Engineer: The target is a head decoration protein from Cupriavidus: MQILQEGNHTAEFLLSEGPGQISREQGVLAPTAAALPSGQVLAKNADGKFEPFEEADVATQPAEAVLYGAVPASAVDQPISYIARLAEVAQARLTGYTIAAKAGLASKNIIVR

The starting binder is a nanobody: QVQLVESGGGLVQAGGSLRLSCAASGITVSDYNTGWYRQAPGKERELVAGIRSSDGKTYYADSVKGRFTISRDNAKNTVYLQMNSLKPEDTAVYYCAASGEENPFEPYWGQGTQVTVSS

Folding the sequences together gives this model.
């Protein structure tokens, strides 16, 4: 058995979620220059596609989701799975989190602990 | 039929420059996410640069930021990669990629153009 690496394993950020699949959704990630790990904080752009949350853009693109499965860097849109609601997440295991993201996540009932 | 035809590759000394072109037919490049990938022998193909169709925003892999510039000429239906300050580690086959509504997750690929940077 290989020793698992700490940090960005799938769903390591996820402390709890709603029953069934109520907390998870599938969506589209816009092209990204870097691979994104499980736990990446996401915002939605004007086209309804996800991008990594950027604090500088919080007024128009608040944080609203957390990436479930990691994705590679890509010049094309990518299908993603994400935590959309009704979950508790560990702040220490999120990527791209700043305090500016907290209110947007909370508005989706995604509670950062 | 969608075709992406790369050109402009070749042999260049370290520190030199090349400009790659990706001429498209069968699609309108401004309606597509477009980009450049590269693959060196024994390595996985990696993203180099791209343009998002929705807003025209460009983005770059960290390894090429400040040295490479992606652009497009919509009148010529062509995407370019200007490569400056080339290093031996930039040696690879460079591929153009495009995706749109009919192929959002599985891009059209060009045939590739070889770039070789000598020391």
């Amino acid at each position: 058995m290989q020793i698992l690496q700490e940090g960005n394993h799938t769903a390591e950020f996820l402390l709890s979620e709603g029953p069934g699949q109520i907390s998870r959704e599938q969506g589209v990630l816009a092209p990204t220059a870097a691979a994104l790990p499980s736990g990446q904080v996401l915002a939605k752009n004007a086209d309804g596609k996800f991008e990594p949350f950027e604090e500088a853009d919080v007024a128009t693109q608040p944080a609203e989701a957390v990436l479930y499965g990691a994705v590679p860097a890509s010049a094309v849109d990518q299908p993603i799975s994400y935590i959309a609601r009704l979950a508790e997440v560990a702040q220490a295991r999120l990527t791209g989190y700043t305090i500016a993201a907290k209110a947007g996540l909370a508005s989706k009932n995604i509670i950062v602990r | 039929q969608v075709q992406l035809v790369e050109s402009g590759g070749g042999l260049v000394q370290a520190g030199g420059s090349l400009r790659l072109s990706c001429a498209a037919s069968g699609i309108t490049v401004s309606d597509y996410n477009t980009g450049w990938y590269r693959q060196a022998p024994g390595k996985e193909r990696e993203l180099v640069a791209g343009i998002r169709s929705s807003d025209g925003k460009t983005y770059y892999a960290d390894s090429v930021k400040g040295r490479f510039t992606i652009s497009r000429d919509n009148a010529k239906n062509t995407v370019y990669l200007q490569m400056n300050s080339l290093k031996p580690e930039d040696t690879a086959v460079y591929y153009c990629a495009a995706s749109g509504e009919e192929n959002p997750f599985e891009p059209y690929w060009g045939q590739g153009t070889q770039v070789t940077v000598s020391s």

How does it sit?

Analyst: All structures here, and all verdicts on whether a mutation helps or harms binding, are computed rather than measured. Numbering is sequential along each chain, not by an antibody scheme.

The nanobody mainly covers two target loops. Its framework Tyr37 and CDR2 Tyr59 both pack against target Ala75 and hydrogen-bond to its backbone, with Tyr59 also covering target Pro31, Thr32 and Ala33. Framework Leu47 meets target Ala33 and Ala73 through Ala75.

Binder Asn33 and Arg52 both touch target Pro31, the first hydrogen-bonding to target Asp77 and the second forming a salt bridge with target Glu51. Binder Ser54 hydrogen-bonds to target Asp47. In CDR3, Ser99 and Pro107 rest on target Val76, while Phe105 lies against target Val28, Asp77, Gln78 and Pro79.

Engineer: With that as the reference, the first step mutates the binder with p.Tyr59Lys/p.Pro104Val. What happens?

Analyst: Predicted affinity decreases sharply, and no reliable pose emerges. Lysine lacks the ring with which binder Tyr59 spans both target loops, while CDR3 Pro104 only grazes target Val76 and Asp77 but may shape its own loop. Either mutation could be responsible.

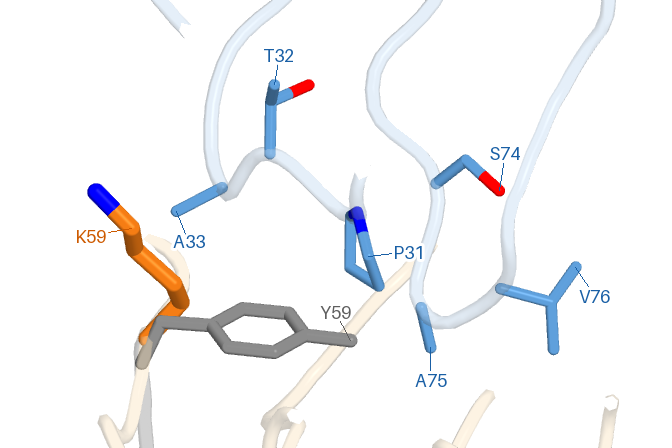
Binder p.Tyr59Lys, with the old side chain gray, the new one orange, and target residues including Pro31 and Ala75 blue. Dashes in these pictures mark polar contacts in a single prediction; a bond that most other predictions lack is treated as absent in the text.

Engineer: What about p.Arg52His in CDR2?

Analyst: Predicted binding is greatly reduced. Arginine touches target Pro31 and pairs with target Glu51. Histidine is shorter and mostly neutral, so it probably loses the salt bridge, though the variant cannot be placed with confidence.

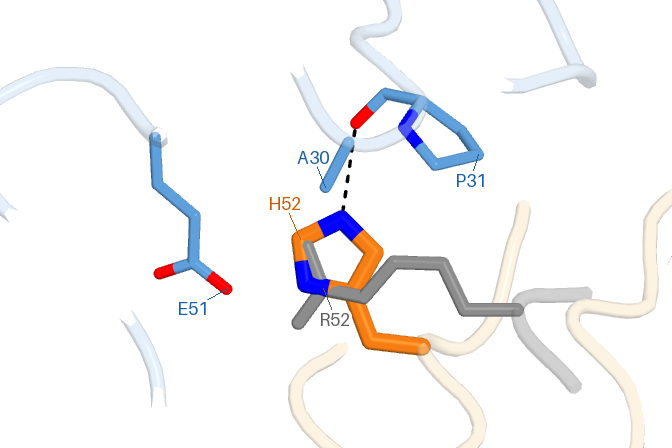
Binder p.Arg52His beside target Ala30, Pro31 and Glu51.

Engineer: And p.Thr34Ile in CDR1?

Analyst: It is expected to reduce affinity, so the starting design remains the reference. The threonine hardly reaches target Ala75 and the variant's pose is uncertain, so contacts don't explain the loss.

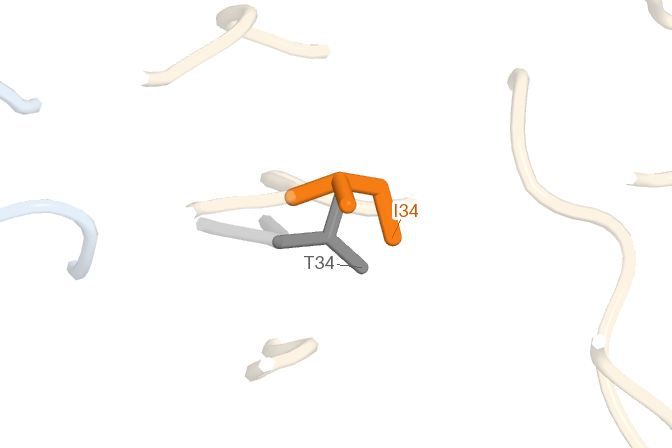
Binder p.Thr34Ile, with no target residue near enough to draw.

Engineer: How does p.Ser54Pro in CDR2 fare?

Analyst: Predicted affinity increases, and this becomes the reference. The hydrogen bond to target Asp47 gives way to a faint touch, and binder Tyr59 loses contact with target Thr32. Those losses don't account for a gain, but proline may stiffen CDR2 in a suitable shape.

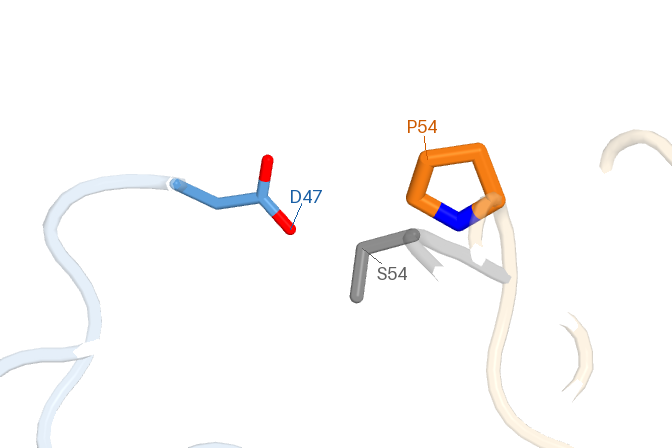
Binder p.Ser54Pro beside target Asp47.

Engineer: On that background, what does p.Pro104Phe do?

Analyst: Predicted affinity is much lower, with no dependable pose. The proline only skims target Val76 and Asp77. Both variants replacing it fare badly, which suggests its backbone constraint matters to CDR3, although only this step isolates the position.

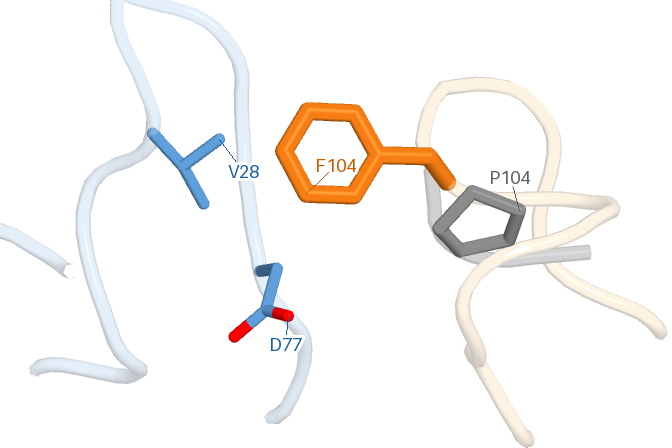
Binder p.Pro104Phe with target Val28 and Asp77.

Engineer: And p.Pro107Met, also in CDR3?

Analyst: Predicted binding is improved, and the mutation is carried forward. Both residues rest against target Val76, but flexible, nonpolar methionine may fit it better. Elsewhere, binder Pro54 settles against target Asp47 and binder Tyr59 regains target Thr32, although binder Asp55 now sits near the like-charged Asp47.

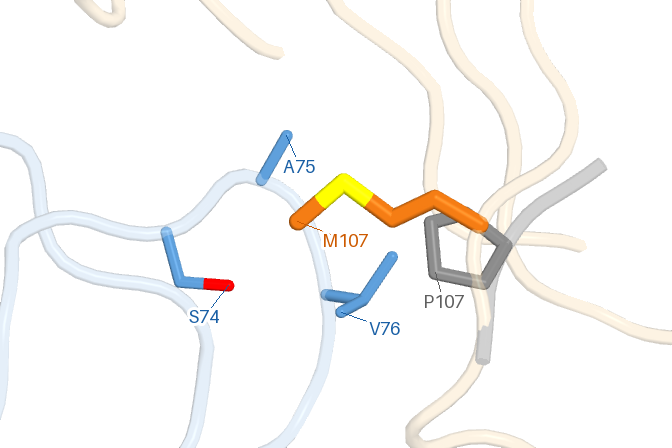
Binder p.Pro107Met with target Ser74, Ala75 and Val76.

Engineer: The reference now carries Pro54 and Met107. What does p.Asn33Leu in CDR1 give?

Analyst: A large decrease in predicted affinity, and no trustworthy pose. Asparagine lies against target Pro31 and hydrogen-bonds to target Asp77. Leucine is similar in size, but its side chain cannot donate that bond.

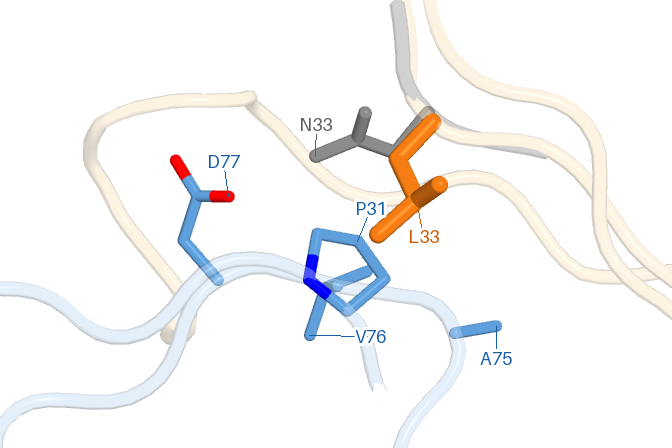
Binder p.Asn33Leu overlaid on the reference pose, with target Pro31 and Asp77.

Engineer: What about p.Asn33Ile?

Analyst: Predicted binding is again greatly reduced, with the placement unresolved. Isoleucine branches closer to the backbone than leucine, but likewise offers target Asp77 no polar partner.

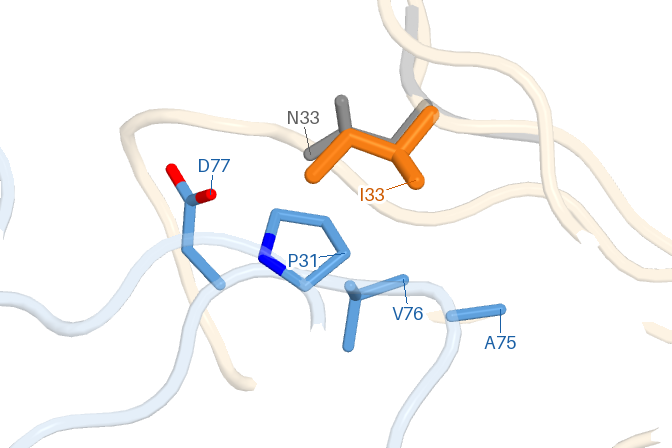
Binder p.Asn33Ile overlaid on the reference pose, near target Pro31 and Asp77.

Engineer: And p.Asn33Phe?

Analyst: Predicted affinity is far lower, and no clear pose forms. A ring could in principle stack on target Pro31, yet all three nonpolar replacements lose out. I infer that the position needs a compact hydrogen-bond donor, and binder Asn33 stays.

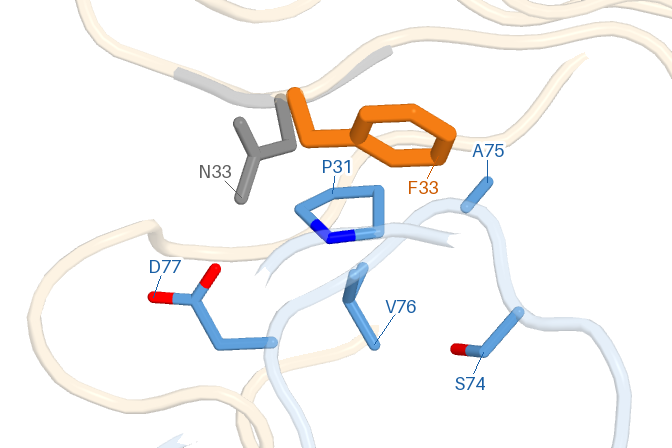
Binder p.Asn33Phe overlaid on the reference pose, with target Pro31 and Ser74 through Asp77.

Engineer: What happens with p.Gly35Asn, further along CDR1?

Analyst: It is expected to reduce affinity substantially. The glycine just brushes target Ala75, and the variant has no reliable placement. There may be no room for a side chain beneath this target loop.

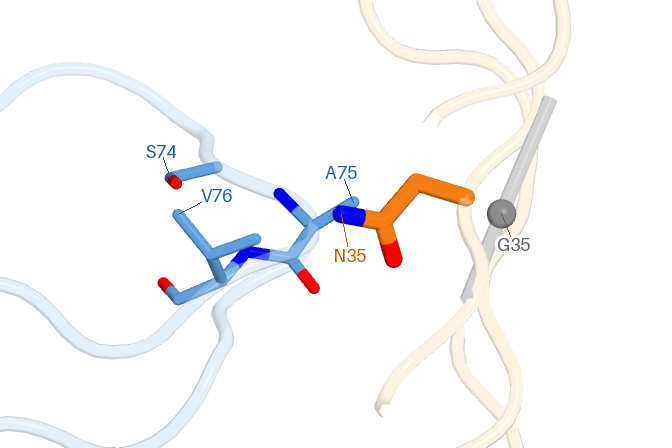
Binder p.Gly35Asn overlaid on the reference pose, with target Ser74, Ala75 and Val76.

Engineer: How about p.Pro54Leu/p.Phe105Asn?

Analyst: Predicted affinity decreases steeply, leaving the pose uncertain. Small, polar asparagine is unlikely to replace the ring's broad contact with target Val28 and Asp77 through Pro79. However, the proline against target Asp47 goes too, so the effects can't be separated.

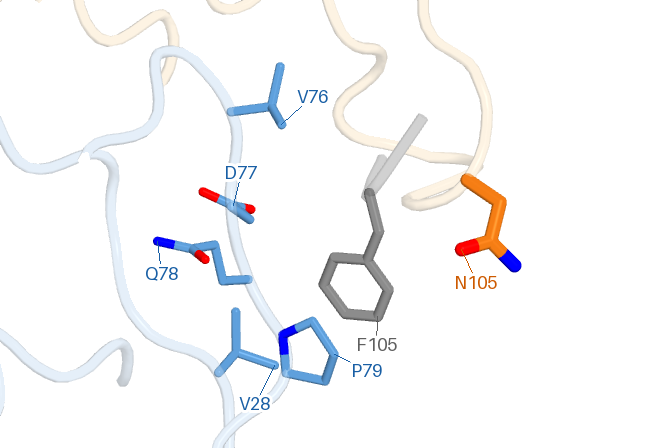
Binder p.Phe105Asn overlaid on the reference pose, with target Val28 and Val76 through Pro79.

Engineer: What does p.Glu106Trp in CDR3 do?

Analyst: Predicted binding is strongly reduced. The glutamate makes only glancing contact with target Val76, and the variant can't be placed reliably, so contacts offer little explanation. Tryptophan's bulk might disturb CDR3.

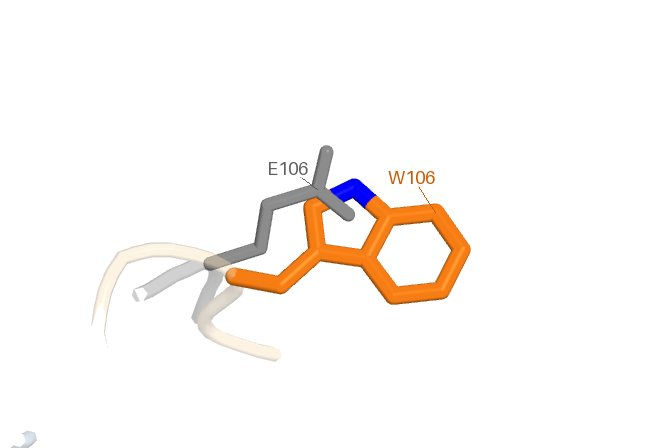
Binder p.Glu106Trp overlaid on the reference pose, with no target residue near enough to draw.

Engineer: And p.Gly35Tyr?

Analyst: Predicted affinity is much lower, without a convincing pose. A large ring where glycine skims target Ala75 would plausibly cause the crowding suspected for asparagine.

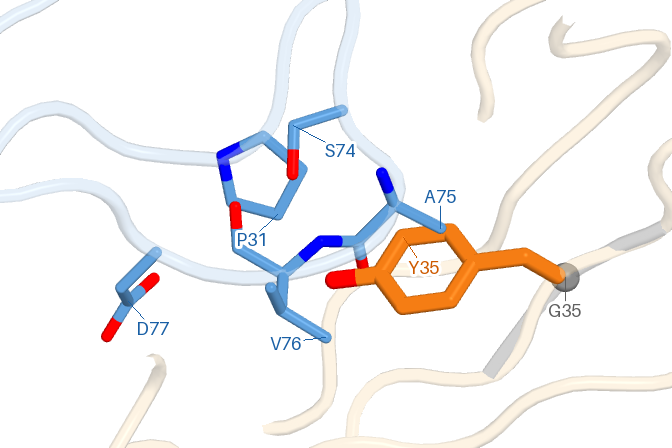
Binder p.Gly35Tyr overlaid on the reference pose, with target Pro31 and Ser74 through Asp77.

Engineer: What comes of p.Gly35Arg/p.Pro54Asn?

Analyst: The pair is expected to reduce affinity greatly, so the reference stands. No dependable pose shows what replaces the contacts with target Ala75 and Asp47. The result fits a lack of space at binder position 35, though losing the proline may contribute.

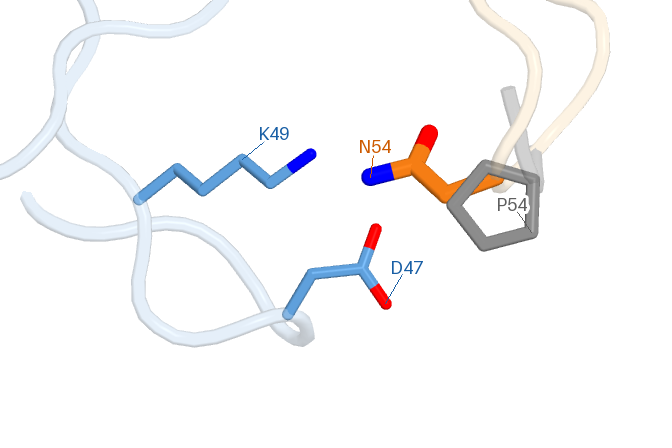
Binder p.Pro54Asn overlaid on the reference pose, with target Asp47 and Lys49.

Engineer: How does p.Val29Ser/p.Ser99Gly fare?

Analyst: Predicted affinity is higher, and both mutations join the reference. CDR1 position 29 has no stable target contact before or after, and glycine at 99 touches target Val76 less than serine does. The gains lie elsewhere: binder Asn33 reaches target Val76, binder Pro104 packs against target Asp77, and the backbone of binder Ser53 hydrogen-bonds to target Lys49. The loops may be settling closer, but neither mutation can be credited alone.

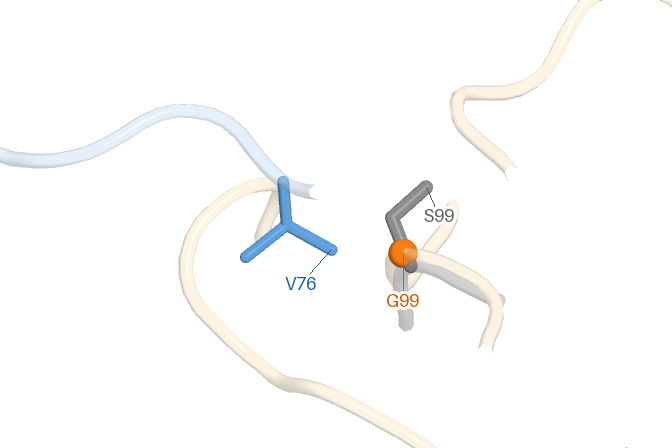
Binder p.Ser99Gly beside target Val76.

Engineer: From there, what about p.Asp55Tyr/p.Gly99Asp?

Analyst: Predicted affinity decreases, so neither is kept. Binder Tyr55 removes a like charge near target Asp47 and meets target Ala46, while binder Asp99 presses on target Val76. But all three contacts gained in the previous step disappear, and binder Asp31 approaches target Asp47. A carboxylate against nonpolar valine may be costly, though this step doesn't isolate it.

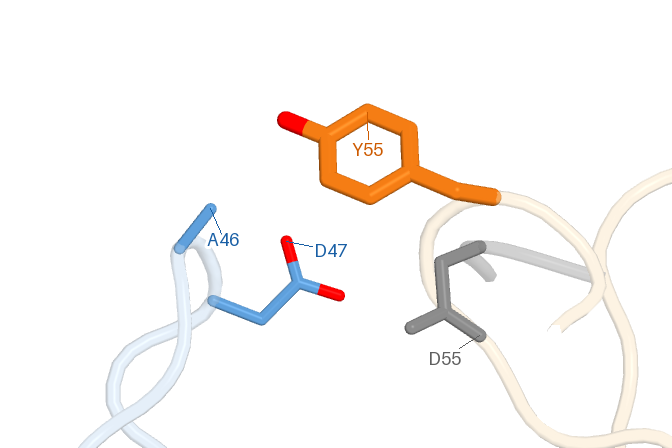
Binder p.Asp55Tyr with target Ala46 and Asp47.

Engineer: And p.Pro54Ser/p.Glu106His?

Analyst: Predicted binding is reduced, and the reference holds. Serine restores the hydrogen bond to target Asp47, binder Asp55 no longer sits near that charge, and binder Leu47 picks up target Ala33. However, binder Ser53 loses its bond to target Lys49, and histidine loses glutamate's light touch on target Val76. This agrees with the earlier preference for proline, though histidine may share responsibility.

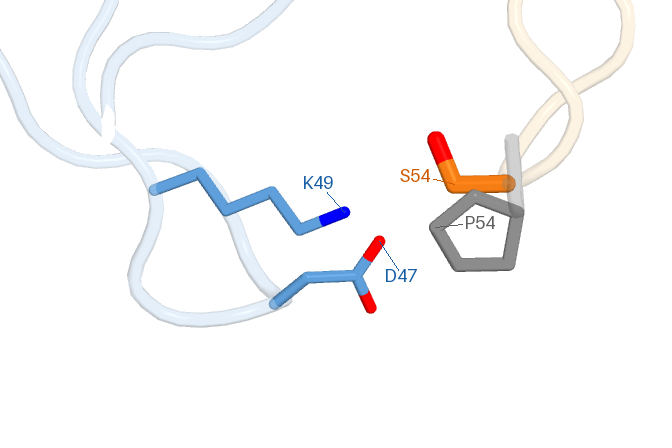
Binder p.Pro54Ser with target Asp47 and Lys49.

Engineer: Which design is best overall?

Analyst: The one carrying p.Val29Ser/p.Ser54Pro/p.Ser99Gly/p.Pro107Met. Its predicted affinity is far higher than the starting design's, and its interface is modelled with confidence. Its sequence is: QVQLVESGGGLVQAGGSLRLSCAASGITSSDYNTGWYRQAPGKERELVAGIRSPDGKTYYADSVKGRFTISRDNAKNTVYLQMNSLKPEDTAVYYCAAGGEENPFEMYWGQGTQVTVSS

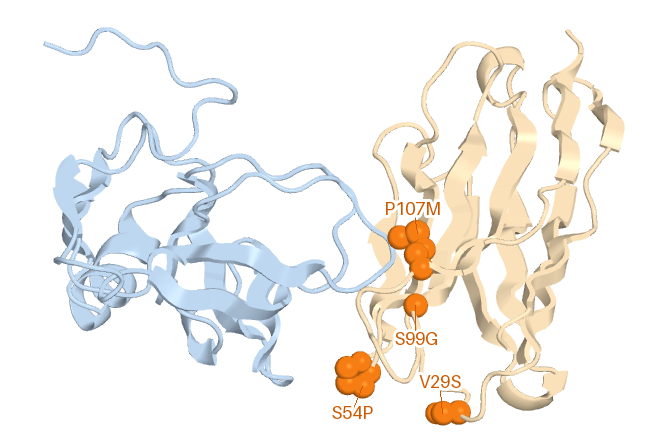
The whole final complex, with the target pale blue, the binder pale orange, and side chains that differ from the start as orange spheres.

Engineer: So what does this target want from a binder?

Analyst: The predictions favor aromatic and nonpolar side chains around its two loops. Binder Tyr37 holds target Ala75 by packing and a backbone hydrogen bond, with binder Leu47 alongside, though neither is varied here. Binder Tyr59 covers target Pro31 and Ala33, binder Met107 covers target Val76, and binder Phe105 spans target Val28 and Asp77 through Pro79.

They also favor a few polar anchors: a compact donor, binder Asn33, for target Asp77, and a long positive side chain, binder Arg52, for target Glu51. Shape appears to matter too, with binder prolines at 54 and 104, glycine at 35 and, less certainly, glycine at 99 alongside serine at 29.

On the binder, they disfavor nonpolar replacements at 33, added side chains at 35, isoleucine at 34, histidine at 52, and bulky aromatics at 104 or 106.